A site lined with nonpolar side chains and interspersed with charges poses a double problem: a binder must cover the greasy surface closely without burying polar groups that have no partner. The site considered here belonged to an EthD domain-containing protein from Mesorhizobium sp. 131-2-1. All structures were computed, and every effect on binding is an estimate that no experiment has checked.

Target sequence: MAKMLVIYKTPADPEAFDRHYFEVHVPLAKKLPGLRRYDISRRPIIKRSAGEMPYLVGTLYFDSLADMQSAFATEIGIACAADRRILAPGDDDLTMLLFDVDEV

Starting binder sequence: NKKEEEKLFKKILKMLPKLEKLIQKLINEGDKKKYAITLIQLIIFIFIAMKSEDKLELFKIAYSSMKFAESQIKAKIKKEKKKKKQ

Computed backbone of the complex, before any changes:
Amino acid sequence: MAKMLVIYKTPADPEAFDRHYFEVHVPLAKKLPGLRRYDISRRPIIKRSAGEMPYLVGTLYFDSLADMQSAFATEIGIACAADRRILAPGDDDLTMLLFDVDEV
Amino acid sequence: NKKEEEKLFKKILKMLPKLEKLIQKLINEGDKKKYAITLIQLIIFIFIAMKSEDKLELFKIAYSSMKFAESQIKAKIKKEKKKKKQ
Repeated sequence: MAKMLVIYKTPADPEAFDRHYFEVHVPLAKKLPGLRRYDISRRPIIKRSAGEMPYLVGTLYFDSLADMQSAFATEIGIACAADRRILAPGDDDLTMLLFDVDEV
Repeated sequence: NKKEEEKLFKKILKMLPKLEKLIQKLINEGDKKKYAITLIQLIIFIFIAMKSEDKLELFKIAYSSMKFAESQIKAKIKKEKKKKKQ
């Protein structure tokens, strides 16, 4: 199993962000081939560390990093990545982590 | 829906200069650069959409994304005006 963890900072217009995210981004991402699960953080987020408070944490689940990479090479995947950059235009507007998962 | 595609494409083309003008109103050079990159990414996405079998769906996404970008840039301009007055 692999995860894509996307952590957004607070956008300039949170209401517009939420509207676009749920009306456009989520339905588009649900079309990704091989996507097994997609969940988001419920507000409030409890942060037990220093640093900026995240606004929204999204997690996308795939069977492997290879399946994830294949999904994001498709037309839908390229559209998702483009829309993610629009939601978070700067490199410091989101953190994105891609990794295989071990159960411990 | 070729008629709907053409109508939406015209809306998309109208939005590009609007976004460029808004980006130029920003004072912060870092914000100008990141939204200029956003505009380039939108243009690339539009070209991908033009070649897609799902053209109408991708145009709808592009237009909605442009409206969102417009909202975010306007909010940034507003924040800059507040900082100037402080």

The binder met the target mainly with its second and third helices. Helix 2 lay along target A79, R85, I86 and the loop carrying P89, while helix 3 ran from target K31 past L28, V24 and H20 to A12. Each design was made from the current lead, initially the starting binder, and compared with it. All substitutions were in the binder.

The first design carried L42V, in helix 2, where the leucine had packed against target I86. The modelled interaction became stronger, and this design took the lead. Valine kept the I86 contact, binder Q41 gained target A82 and I86, and binder I37 reached target R85. An unfavorable approach between binder D54 and target E75, both acidic, also disappeared. The smaller side chain may have let the helix settle differently in this background.

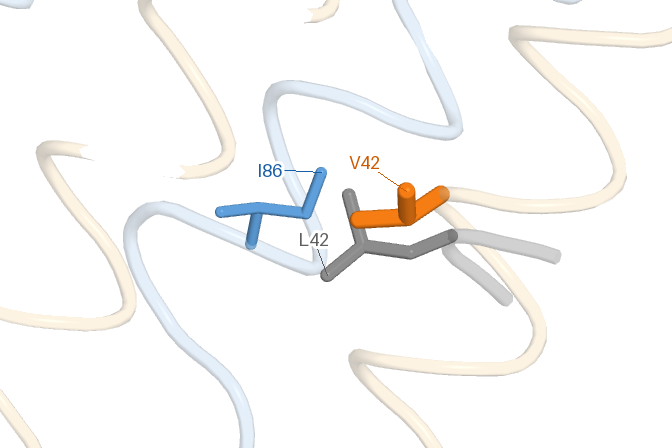
L42V beside target I86, with the old side chain in gray, the new one in orange and the target in blue. Throughout, dashed lines are the polar contacts of just the one model drawn; only those that persist from model to model count as bonds in the text.

Next came K34L/Q72P. Binder K34, in helix 2, had rested on target P89 and G90 and formed salt bridges with D92 and D93. Binder Q72, in helix 3, had hydrogen-bonded to the backbone of target A12 and D13. The predicted effect was strongly negative, and no reliable complex emerged. Leucine cannot form salt bridges and proline tends to disrupt helices, so either could have been responsible.

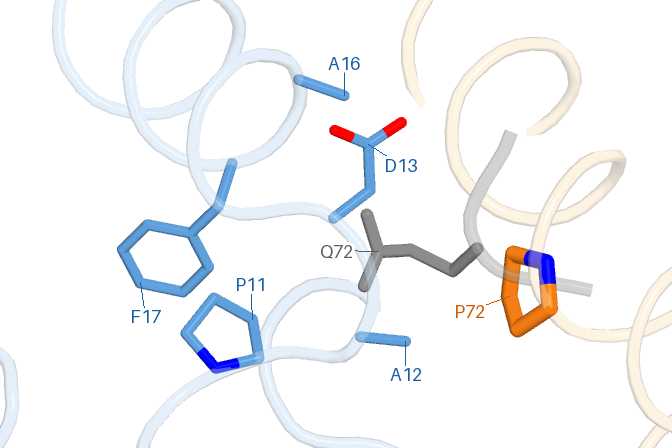
The Q72P substitution, with target P11, A12, D13, A16 and F17.

T38W replaced a small helix 2 residue that touched target I86. The modelled interaction was much weaker, with no dependable binding arrangement. The bulky indole ring probably could not fit the space that threonine had occupied.

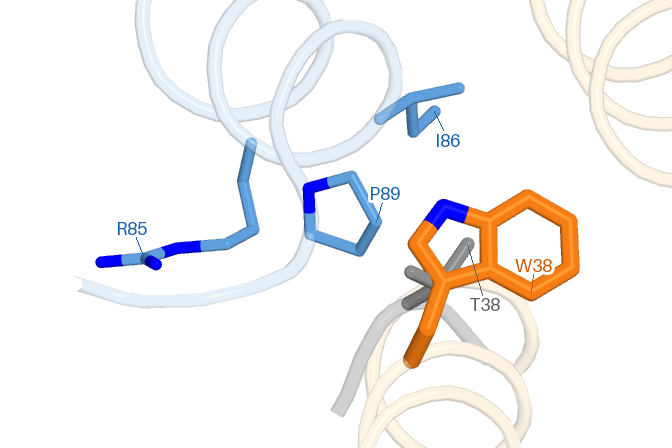
T38W with target R85, I86 and P89.

Q41N shortened a helix 2 glutamine lying against target A82, R85 and I86. Here the predicted effect was sharply negative, and the binder could not be placed with confidence. Asparagine may have given up packing while offering nothing in return, although so small a change explains the size of the loss poorly.

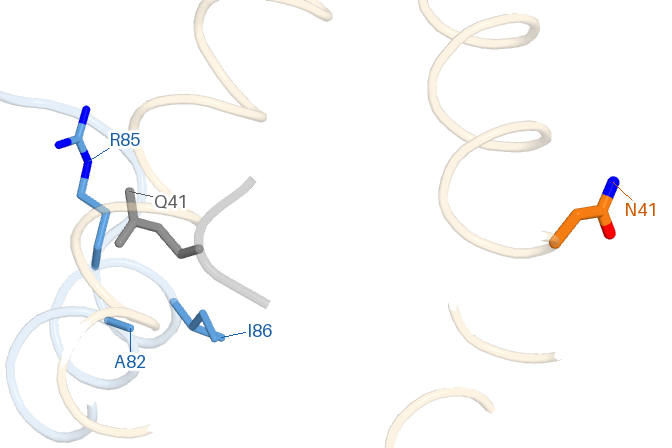
Q41N laid onto the earlier design's pose, with target A82, R85 and I86.

Q72M exchanged the glutamine that hydrogen-bonded to the target backbone at A12 and D13 for a nonpolar residue of similar length. The modelled interaction was essentially unchanged, and the lead kept glutamine. Methionine packed against target P11, A12 and D13, which plausibly made up for the lost hydrogen bonds.

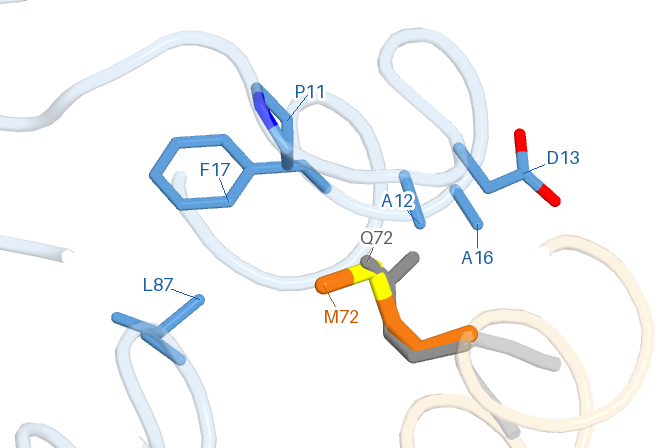
Q72M near target P11, A12, D13, A16, F17 and L87.

F45I removed an aromatic ring from helix 2, where it had touched target L28 and A79. The modelled interaction grew much stronger, so I45 joined V42 in the current lead. Isoleucine contacted target A82 and D83 instead, while binder E57 lost its salt bridge to target K31. A compact, branched side chain seemed to suit this stretch of target helix better than a rigid ring, enough to outweigh the lost ion pair.

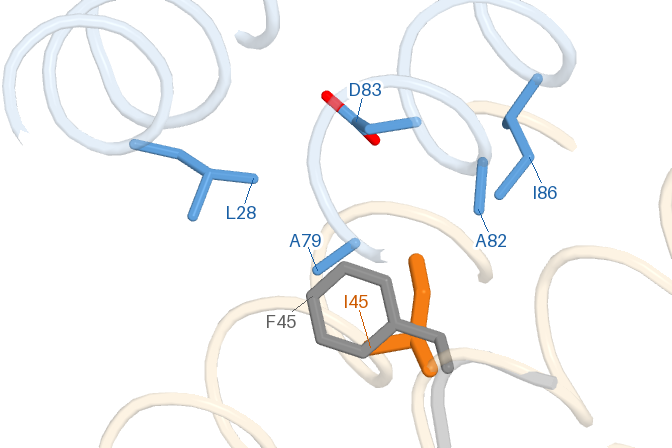
F45I among target L28, A79, A82, D83 and I86.

The following design combined I48R/F68Y. Binder I48, in helix 2, had covered target E75, I78 and A79, and binder F68, in helix 3, had nestled among target A16, F17, H20, I86 and L87. The predicted effect was heavily negative, leaving no trustworthy pose. Each substitution brought a polar group to a largely nonpolar surface, and this design alone could not separate their effects.

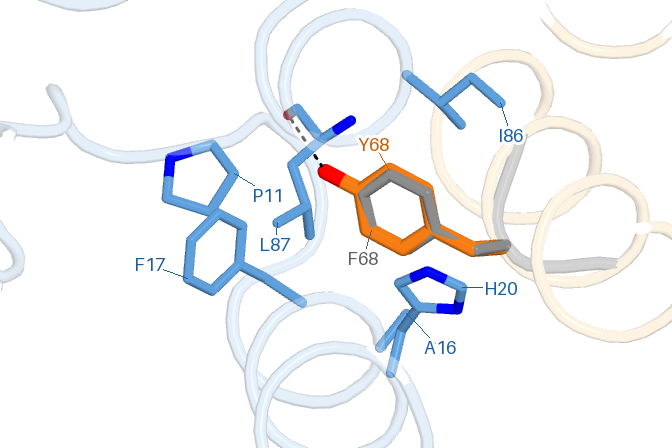
The F68Y substitution of I48R/F68Y, with target P11, A16, F17, H20, I86 and L87.

F68Y was then made alone, adding a hydroxyl to the ring in that same pocket. The modelled interaction held steady, and the lead stayed as it was. Tyrosine preserved the ring's contacts and hydrogen-bonded to the backbone of target L87, perhaps just repaying the cost of taking its hydroxyl out of water. This pointed to I48R as the likely cause of the preceding loss: despite the nearby E75, a long, charged arginine presumably sat badly over I78 and A79.

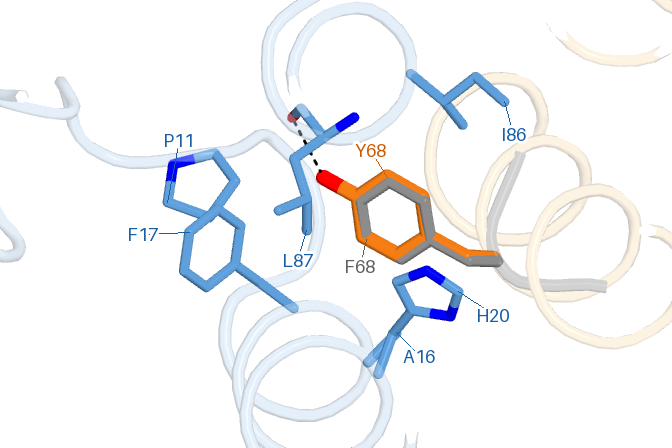
F68Y with target P11, A16, F17, H20, I86 and L87.

Q41D put an acid in place of the glutamine beside target A82, R85 and I86. The predicted effect was neutral, and it was not adopted. Aspartate kept those contacts and formed a salt bridge with R85. Elsewhere, binder I44 reached target A82 and binder E57 paired with target K31 again, while binder I37 lost R85. Since aspartate and asparagine are nearly the same size, charge may have compensated for the shortening in a way that the amide could not.

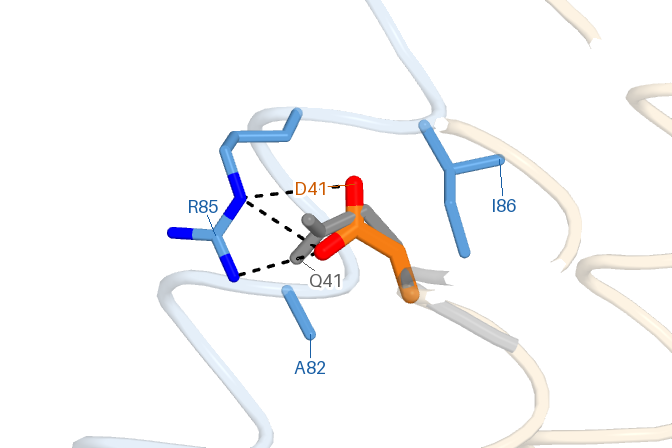
Q41D with target A82, R85 and I86.

E57M/I61V altered helix 3, where binder E57 only grazed target K31 and binder I61 lay on target V24 and L28. The predicted effect was positive, and both substitutions entered the current lead. Methionine packed against K31, and valine retained V24 and L28. Binder S64 gained packing on target V24 and binder Q72 on target A12, although binder S65 lost its hydrogen bond to target D83. Methionine may have suited the lysine's hydrocarbon stem, or valine may have let the helix sit closer; neither was tested alone.

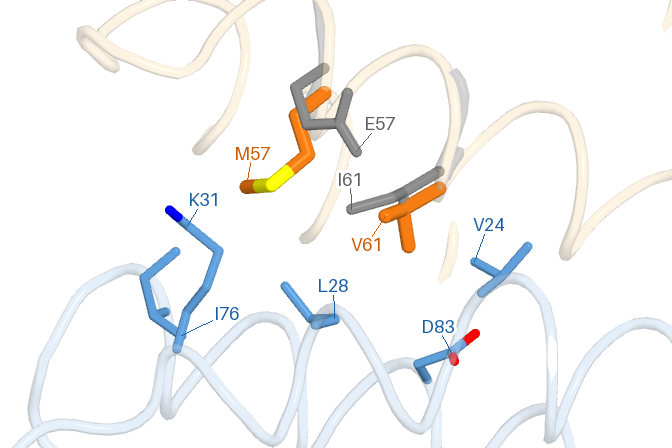
E57M/I61V with target V24, L28, K31, I76 and D83.

Q41D/F68Y revisited the glutamine next to target R85 and the phenylalanine in the pocket by target L87. The modelled interaction was about as strong as before, and the lead was retained. The salt bridge to R85 and the hydrogen bond to the L87 backbone both formed, but each probably gained little over the interactions with water that it replaced.

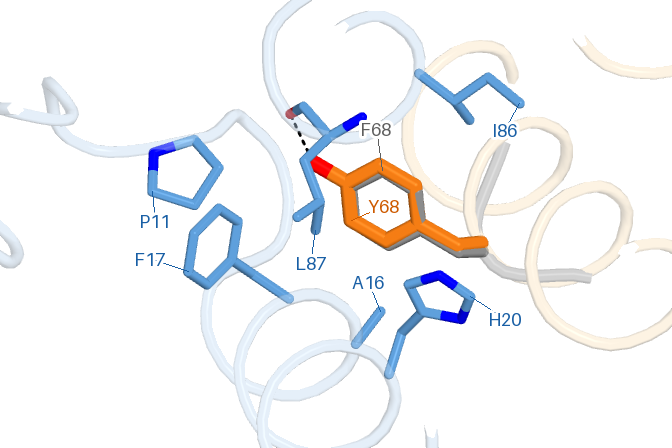
The F68Y substitution of Q41D/F68Y, with target P11, A16, F17, H20, I86 and L87.

V61L/F68G enlarged the residue on target V24 and L28 and removed the ring lying among target A16, F17, H20, I86 and L87. The modelled interaction weakened drastically, and no credible pose remained. Glycine would empty the pocket and loosen the helix, making it the likelier cause, but crowding by leucine could not be excluded.

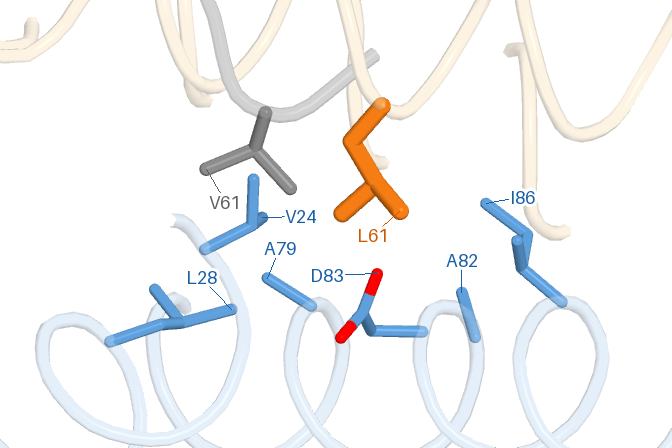
The V61L substitution, with target V24, L28, A79, A82, D83 and I86.

I48V trimmed the side chain covering target E75, I78 and A79. No appreciable effect was predicted, so isoleucine stayed. Valine kept E75 and I78 but no longer reached A79, suggesting that this contact was dispensable as long as the residue remained nonpolar.

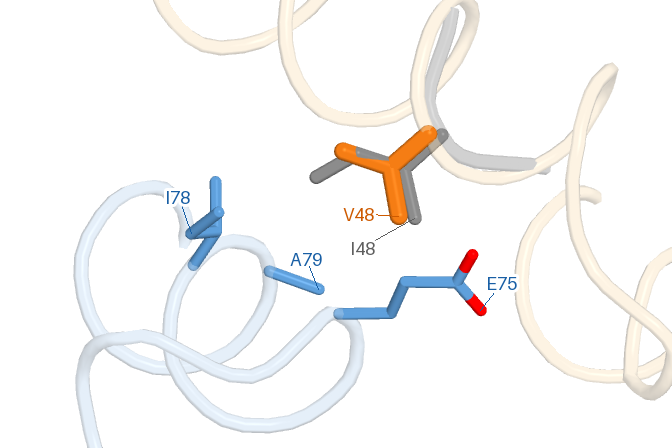
I48V with target E75, I78 and A79.

F68Y was also made singly in the newer lead, whose phenylalanine still filled the pocket bounded by target F17, H20 and L87. The modelled interaction was neither stronger nor weaker, and F68 remained. Tyrosine again added its hydrogen bond to the L87 backbone, so the ring, more than the hydroxyl, appeared to be what mattered.

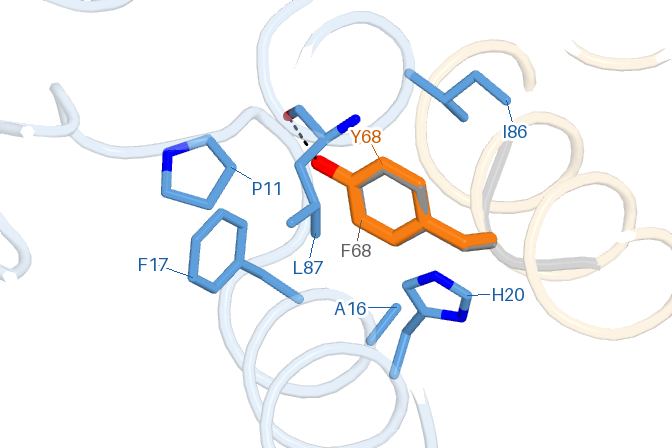
F68Y surrounded by target P11, A16, F17, H20, I86 and L87.

Q41D/M50L changed the glutamine on target A82, R85 and I86 together with a helix 2 methionine that had no consistent target contact. The predicted effect was negligible, and neither was kept. Aspartate paired with R85 as before, while leucine also stayed clear of the target and probably had little opportunity to contribute.

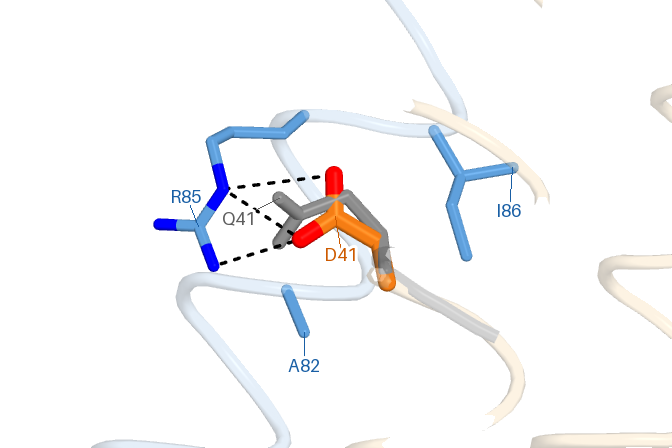
The Q41D substitution of Q41D/M50L, with target A82, R85 and I86.

V42L restored the original leucine where valine had been touching target I86. The modelled interaction stayed level, and the lead kept valine. Leucine also packed on I86, while binder M57 gained target L28 and binder S65 hydrogen-bonded to target H20 and D83. Valine's earlier advantage therefore seemed to depend on its surroundings, possibly on the bulky F45 then sitting one helical turn away.

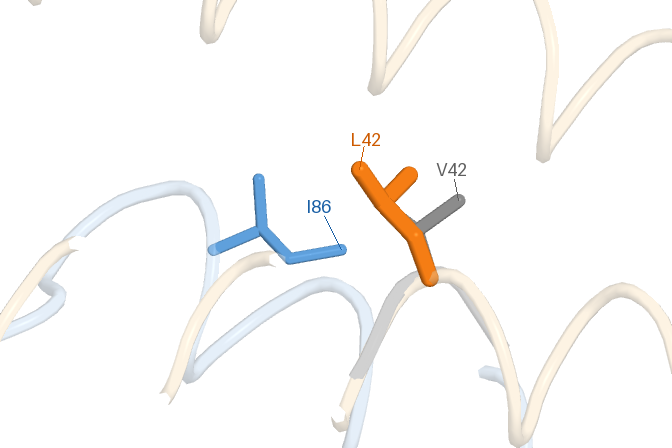
V42L beside target I86.

The best design overall was L42V/F45I/E57M/I61V. Its modelled interaction was much stronger than that of the starting binder, and its interface was predicted with confidence.

Final binder sequence: NKKEEEKLFKKILKMLPKLEKLIQKLINEGDKKKYAITLIQVIIIIFIAMKSEDKLMLFKVAYSSMKFAESQIKAKIKKEKKKKKQ

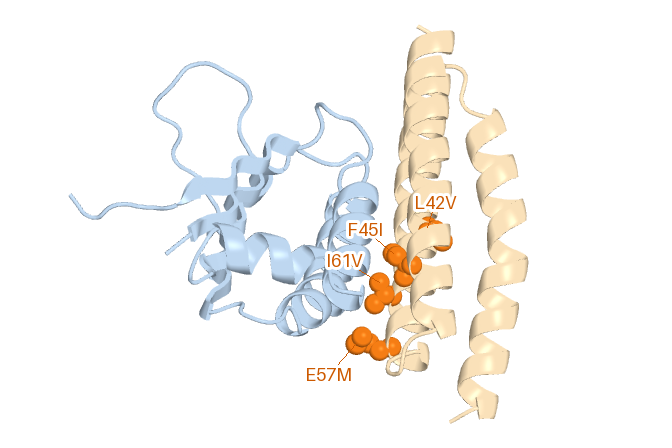
The final complex, with the target in pale blue, the binder in pale orange and the side chains that differ from the start as orange spheres.

For this target, the predictions favored compact nonpolar side chains between the helices: isoleucine at binder 45 against target A82 and D83, valine or, in the final background, leucine at 42 against I86, and isoleucine or valine at 48 against I78. They also favored the pairing of binder M57 on target K31 with binder V61 on V24 and L28. An aromatic ring at binder 68, either phenylalanine or tyrosine, suited the pocket formed by target A16, F17, H20, I86 and L87.

Around this core, the models supported a small residue at binder 38, glutamine or aspartate at 41 beside target R85, and glutamine or methionine at 72 beside target A12 and D13. Binder K34 retained its salt bridge to target D93, though its value was never isolated. Adding a salt bridge or hydrogen bond brought no predicted gain by itself. The predictions argued against tryptophan at 38, asparagine at 41, phenylalanine at 45 and probably arginine at 48, as well as the combinations K34L/Q72P and V61L/F68G.